Designing a minibinder against a mannan-binding lectin

How can a small protein hold on to a surface where much of the chemistry is already content in water? That is the problem posed by this site on mannan-binding lectin from Gadoidei, the cods and their relatives. Its strands and loops mix charged and polar groups with scattered nonpolar ones. Covering a nonpolar group is usually rewarded, while burying a polar one carries a cost unless it finds a new partner.

Target sequence, possibly a single domain of the lectin: MNKNSISTNEEMLHGEFLKSLNGNYRAVFQIDSNLVIYGTTALWHTDTAQTTGVRLVLQDDGNLVMVTHKKSIVWNTETKDKQVSQRMRLTLTDAGYLEITRDGEKIWTSENSKGTKP

The starting binder is a 94-residue minibinder of helices and strands, for which the modelling finds no reliable way of sitting on the target.

Starting sequence: MREERIEELKRRYTRRLSREFGISEEVAEVIVDAIAEEAEKGNEIRLRKEPDGSASILLRKDGESIQWGRFEDREEARRRVRLYRELMRLLREA

The predicted pose of the binder on its target:
Amino acid sequence: MNKNSISTNEEMLHGEFLKSLNGNYRAVFQIDSNLVIYGTTALWHTDTAQTTGVRLVLQDDGNLVMVTHKKSIVWNTETKDKQVSQRMRLTLTDAGYLEITRDGEKIWTSENSKGTKP
Amino acid sequence: MREERIEELKRRYTRRLSREFGISEEVAEVIVDAIAEEAEKGNEIRLRKEPDGSASILLRKDGESIQWGRFEDREEARRRVRLYRELMRLLREA
Repeated sequence: MNKNSISTNEEMLHGEFLKSLNGNYRAVFQIDSNLVIYGTTALWHTDTAQTTGVRLVLQDDGNLVMVTHKKSIVWNTETKDKQVSQRMRLTLTDAGYLEITRDGEKIWTSENSKGTKP
Repeated sequence: MREERIEELKRRYTRRLSREFGISEEVAEVIVDAIAEEAEKGNEIRLRKEPDGSASILLRKDGESIQWGRFEDREEARRRVRLYRELMRLLREA
């Protein structure tokens, strides 16, 4: 798949990636469970290598979560809201960062966050 | 029969990966499951030496190389790729 985004309640599994529209960047959910943004080198990562995360899910509550088979959270963006939205989007931008929008409004960016390992 | 053989291989390689690389069996199981999924899809892995002396394990998928991991110790990367390819071959033959 050559998409730059995922939408509400969509997920990424090991080996899946987002590719920026300009082709210069990839956000890869690696087999070792790390989530890494690459340009020519690694630019950002969740620091979840060799953990048990198996799915990365953009939830309709606004949170991006990396979860185990048992649904335990190994990493998340801490962007949960009480109201759900069917217009969530996680995008890898042409500037090489991930951003989450809720109903079109930016609520999180990898430019100023590494997320949280609970 | 075939499903049982596959599960036996996955358990055996989970323990082996854990023992050989000093990772927990829980982490090894996640890796083995991912390898088995890619083997079923017919995808392959490659080792790439990086200019800085490290090595990357790459998935070859749909004409592209996707980074699966990067290791500062090239010999560890070689041992992992050899073991992963062995498992992929056995799973395909089951």

Every structure here is computed, and every verdict on binding is derived from those structures, with nothing measured. Each variant is built on the best design so far, called the current lead, and compared with it. Mutations are always in the binder.

1. Do V27L, D33L and A34L, all in helix 2, leave the binder's affinity intact? Prediction: no, affinity drops. The mutations remove a negative charge and add nonpolar bulk along the helix. Neither this variant nor the starting design settles into a trustworthy pose, so the comparison is tentative and no contact can explain it. The starting design remains the current lead.

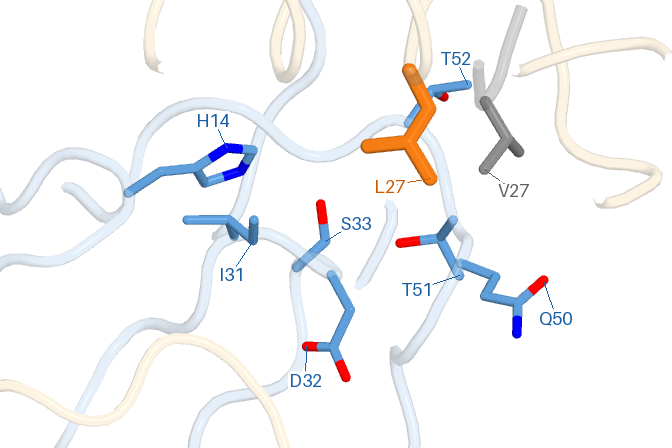
V27L is shown with the target's His14, Ile31, Gln50, Thr51 and Thr52, with the old side chain in gray, the new one in orange and target residues in blue. Dashes in these pictures mark polar contacts in a single prediction; the description keeps to bonds found in a majority of the models.

2. Is E64W, in strand 3, an upgrade over the current lead for binding? Prediction: no, it is a downgrade. A flexible, negatively charged side chain gives way to a large aromatic one. The binder's placement is uncertain both before and after, so we cannot say whether the lost charge or the added bulk matters. The mutation is dropped.

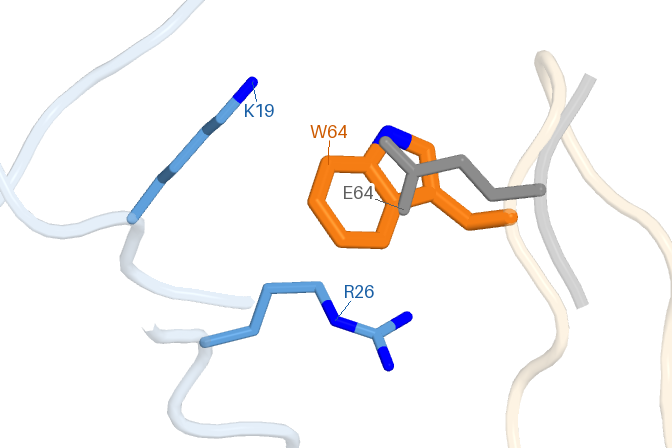
E64W is shown with the target's Lys19 and Arg26, the old binder laid onto the new pose.

3. Does Q67L, further along strand 3, impair binding to the target? Prediction: yes, binding is impaired. Leucine is close to glutamine in size but trades the polar amide for a branched hydrocarbon tip. Again there is no dependable pose from which to read a reason, and the starting design stays.

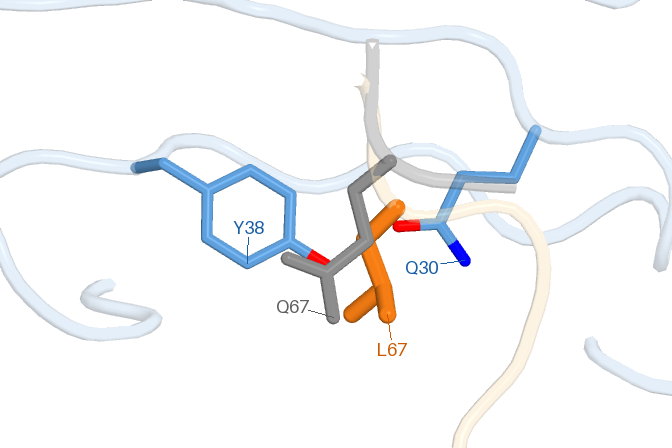
Q67L is shown with the target's Gln30 and Tyr38.

4. Does affinity survive V30L in helix 2 together with E64P and I66S in strand 3? Prediction: no, affinity drops. The helix gains a larger side chain, while the strand loses a charge, a backbone NH and a nonpolar side chain that suits strands well. With the pose still unresolved and the mutations made together, the cause is unknown. None is kept.

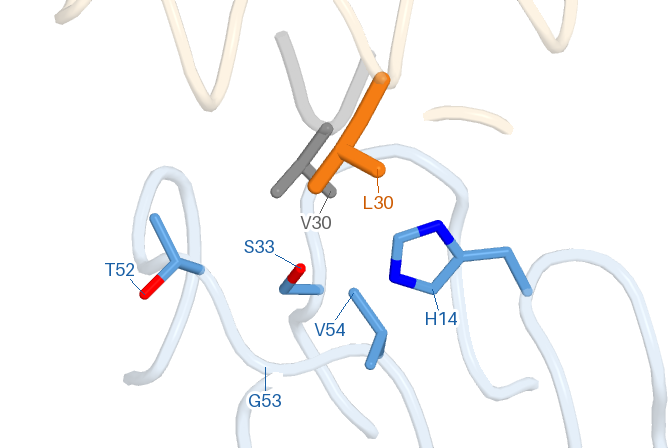
V30L is shown with the target's His14, Ser33, Thr52, Gly53 and Val54.

5. Is Q67P, in strand 3, an upgrade for binding? Prediction: yes, it is an upgrade. The binder now takes up a credible pose, with its Pro67 resting against the target's Tyr38. Proline offers a compact nonpolar surface that sits well on an aromatic ring. Since leucine did not help here, shape probably matters as well as nonpolar character. This variant becomes the current lead.

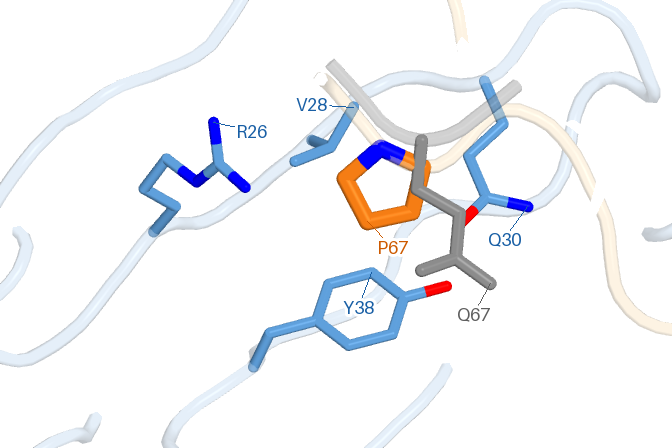
Q67P is shown with the target's Arg26, Val28, Gln30 and Tyr38.

6. Do E26R and D33P in helix 2, with E64R in strand 3, impair binding? Prediction: yes, binding is severely impaired. In the current lead, the binder's Glu26 lies against the target's Thr52, its Asp33 grazes His69, and its Glu64 forms salt bridges with the target's Lys19 and Arg26. After the mutations, no reliable pose remains. Arginine at 64 would bring positive charge toward a positive patch, and proline at 33 could distort the helix. Both are plausible causes, but this variant cannot separate them from each other or from E26R, and it is discarded.

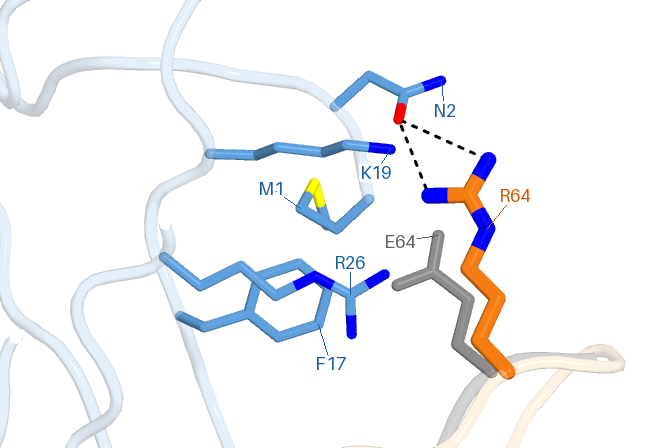
E64R is shown with the target's Phe17, Lys19 and Arg26.

7. Does W68Q, in strand 3, leave affinity intact? Prediction: affinity actually increases, and by a large margin. The binder's Trp68 makes a backbone hydrogen bond to the target's Gln30 and leans on Ile31. Gln68 preserves both, while also nestling against Gln30 and hydrogen bonding to the backbone of Ile31. Elsewhere, the binder's Lys61 gains a hydrogen bond to the backbone of the target's Gly15. The likely lesson is that a slender side chain with a polar tip can satisfy the target's backbone where a broad ring cannot. W68Q joins Q67P in the current lead.

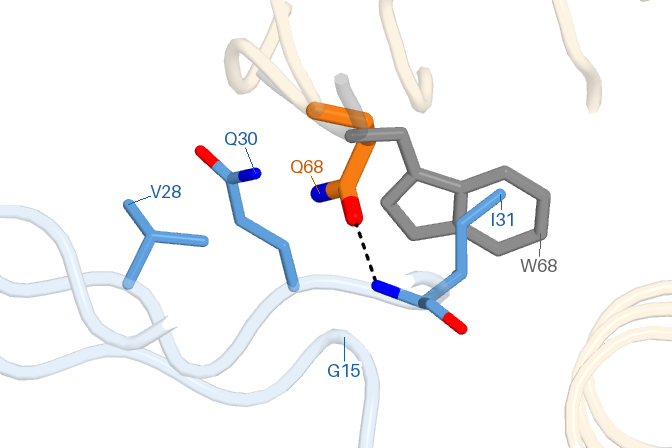
W68Q is shown with the target's Gly15, Val28, Gln30 and Ile31.

8. Are V27Q in helix 2, with S65D and Q68V in strand 3, an upgrade for binding? Prediction: no, they are a large downgrade. The binder's Val27 covers the target's Gln50 and Thr51, whereas Gln27 touches Gln50 and bonds to its backbone but gives up Thr51. Ser65 has a backbone hydrogen bond to the target's Arg26, which Asp65 only brushes. Val68 still lies against the target's Gln30 and Ile31 and pairs backbone to backbone with Ile31, but it loses the bond to Gln30 and has no polar tip to offer. The binder's Leu59 also leaves the target's Gly15, and its Arg80 loses a hydrogen bond to Gln50. The losses are too widespread to assign to one mutation, and none is kept.

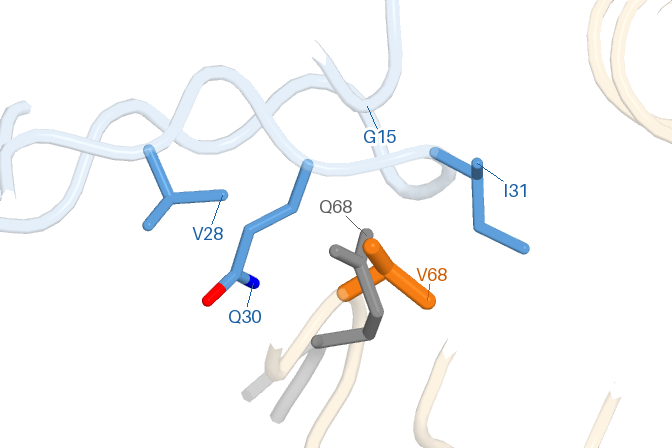
Q68V is shown with the target's Gly15, Val28, Gln30 and Ile31.

9. Do E38N and K41R in helix 2, with K61V in strand 2, impair binding? Prediction: no, they improve it. The binder's Glu38 only skims the target's His14 and Gly15, and its Lys41 has no lasting contact. Asn38 and Arg41 both hydrogen bond to the backbone of His14, which makes chemical sense because each can donate to a carbonyl and a charged glutamate cannot. At position 61, the lysine's bond to the target's Gly15 backbone is exchanged for nonpolar contact between valine and Phe17. The gain comes even though the binder's Ser65 loses its backbone bond to the target's Arg26. The mutations share the credit and all enter the current lead.

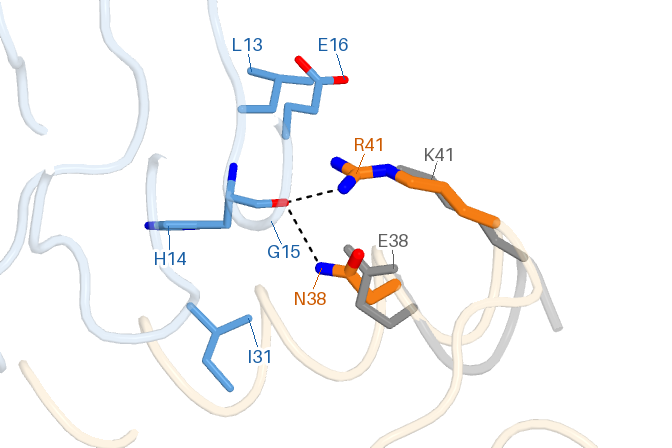
E38N and K41R are shown with the target's Leu13, His14, Gly15, Glu16 and Ile31.

10. Does P67V, in strand 3, leave affinity intact? Prediction: yes, affinity is about the same. Valine rests on the target's Tyr38 just as proline does. This suggests that, at least in the present binder, a compact nonpolar side chain is enough and proline's ring is not essential. With nothing gained, Pro67 stays.

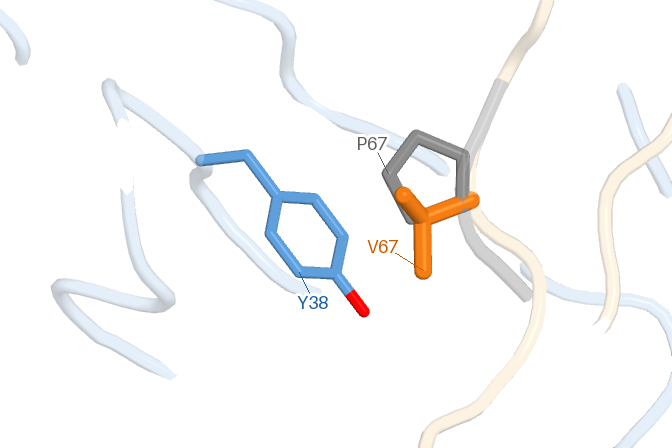
P67V is shown with the target's Tyr38.

11. Is A34R, in helix 2, an upgrade for binding? Prediction: no, it is a steep downgrade. The binder's Ala34 sits against the target's His14 and Ile31, and arginine still touches both. The damage shows elsewhere: the binder's Asn38 and Arg41 lose their bonds to the His14 backbone, and its Val61 comes away from Phe17. A long side chain in a space that suits a methyl group probably displaces the helix. Ala34 is retained.

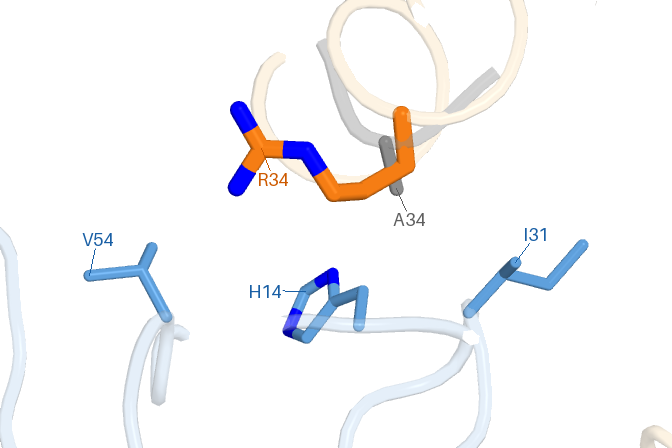
A34R is shown with the target's His14, Ile31 and Val54.

12. Does V61T, in strand 2, impair binding? Prediction: no, binding is left essentially intact. Threonine has valine's shape with a hydroxyl in place of a methyl, and the contact with the target's Phe17 fades to a light touch. Meanwhile the binder's Glu64 settles against the target's Lys19, and its Ile66 against Arg26. These gains may offset the loss, or the contact at 61 may simply contribute little. The current lead keeps Val61.

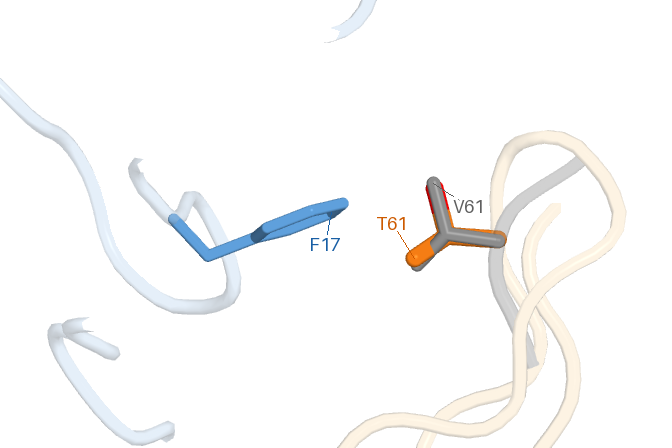
V61T is shown with the target's Phe17.

13. Does affinity hold up under A34L, this time made alone in helix 2? Prediction: no, affinity drops sharply. Leucine keeps alanine's contacts with the target's His14 and Ile31 and reaches Gly15 as well. Yet the binder's Asn38 and Arg41 again lose their hold on the His14 backbone. Because leucine is uncharged, the problem it shares with arginine appears to be size. The mutation is rejected.

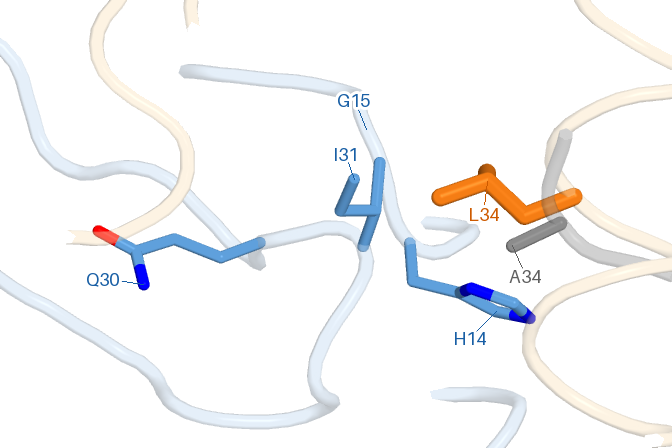
A34L is shown with the target's His14, Gly15, Gln30 and Ile31.

14. Is I23L, in the loop before helix 2, an upgrade for binding? Prediction: no, it is a sideways move. Isoleucine hardly reaches the target's Gln50, while leucine, branched further from the backbone, makes fuller contact. Nonpolar contact with a polar side chain at the rim of an interface may be worth little. Ile23 stays.

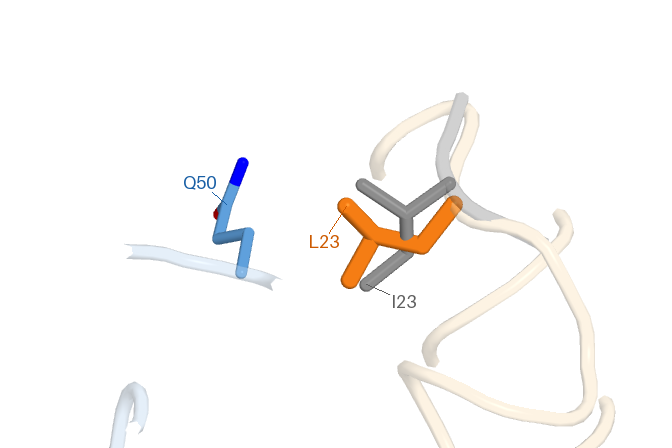
I23L is shown with the target's Gln50.

15. Does G69S, in strand 3, impair binding? Prediction: no, binding is much as before. Glycine lightly touches the target's Gln30 and Tyr38, and serine just as lightly touches Gln30 and Asp32. The binder's Ile66 also gains contact with the target's Arg26. There seems to be room for a small side chain here, but the hydroxyl finds no hydrogen bond to the target. Gly69 remains.

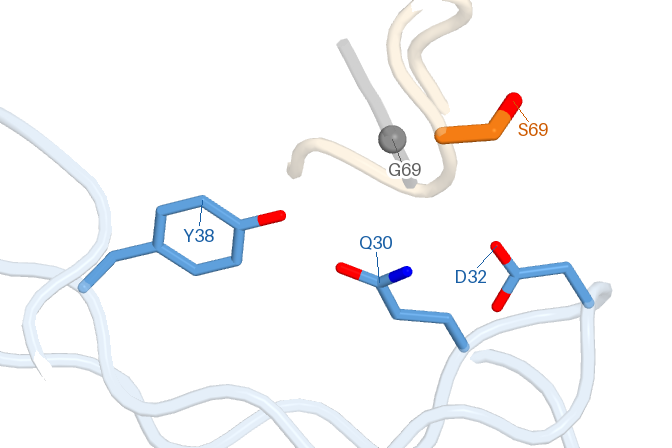
G69S is shown with the target's Gln30, Asp32 and Tyr38.

16. Does A34Y, in helix 2, leave affinity intact? Prediction: no, affinity falls a long way. Tyrosine keeps contact with the target's Ile31 but trades His14 for Gly15. The binder's Val30 moves from the target's Thr52 to His14, and its Val27 loses Gln50 and Thr51. A new hydrogen bond from the binder's Gln68 to the Gly15 backbone does not make up the difference. The pattern suggests that bulk at 34 again shifts the helix, this time at the expense of its earlier turns. Ala34 stays.

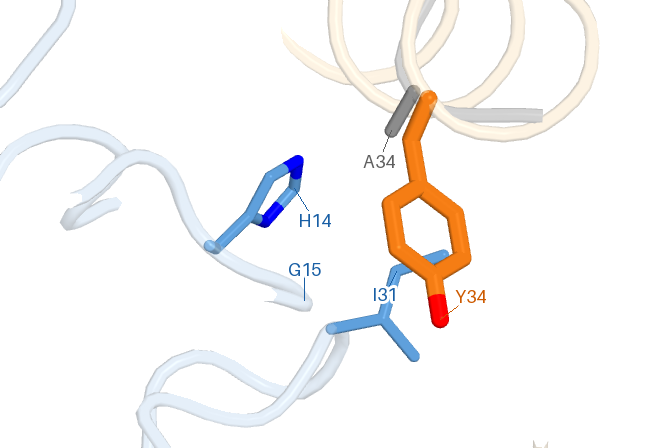
A34Y is shown with the target's His14, Gly15 and Ile31, the old binder laid onto the new pose.

The best design overall is variant 9, which carries E38N, K41R, K61V, Q67P and W68Q. It is predicted to bind far better than the starting design, and its interface is modelled with confidence.

Final sequence: MREERIEELKRRYTRRLSREFGISEEVAEVIVDAIAENAERGNEIRLRKEPDGSASILLRVDGESIPQGRFEDREEARRRVRLYRELMRLLREA

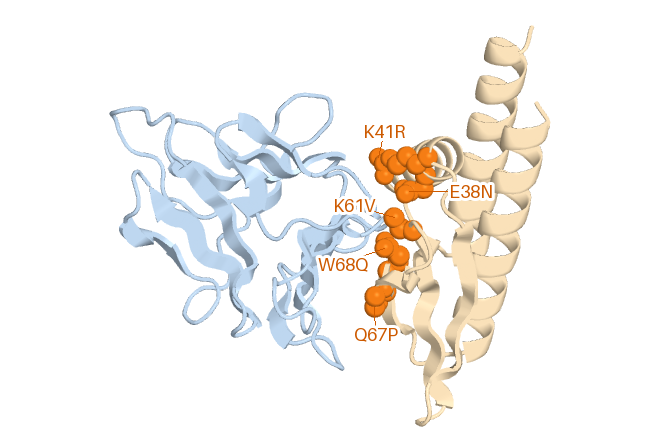
The whole final complex is shown with the target in pale blue, the binder in pale orange and the side chains that differ from the start as orange spheres.

So what does this target want from a binder? Along strand 3, the predictions favor a slender hydrogen-bonding side chain at 68, with glutamine engaging the target's Gln30 and the Ile31 backbone, and a compact nonpolar one at 67, proline or valine, against Tyr38. The binder's Ile66 covers the target's Phe17 and Val28. Its Glu64 supplies negative charge opposite the target's Lys19 and Arg26, and every variant that replaces it fares worse, though none isolates the salt bridges.

Along helix 2, the predictions favor alanine at 34 against the target's His14 and Ile31, with hydrogen-bond donors at 38 and 41 for the His14 backbone, a pair tested only alongside K61V. The binder's Glu26, Val27 and Val30 cover the target's Gln50, Thr51, Thr52 and Val54. In support, its Leu59 meets Gly15, its Val61 meets Phe17, and from helix 3 its Arg80 bonds to Gln50 while Tyr84 rests on Ile31. Positions 23, 61 and 69 tolerate the conservative changes tried.

What the predictions most clearly disfavor is bulk where the fit appears close: tryptophan at 68, and arginine, leucine or tyrosine at 34. A larger side chain can touch more of the target and still lower the expected affinity if its neighbors lose their contacts.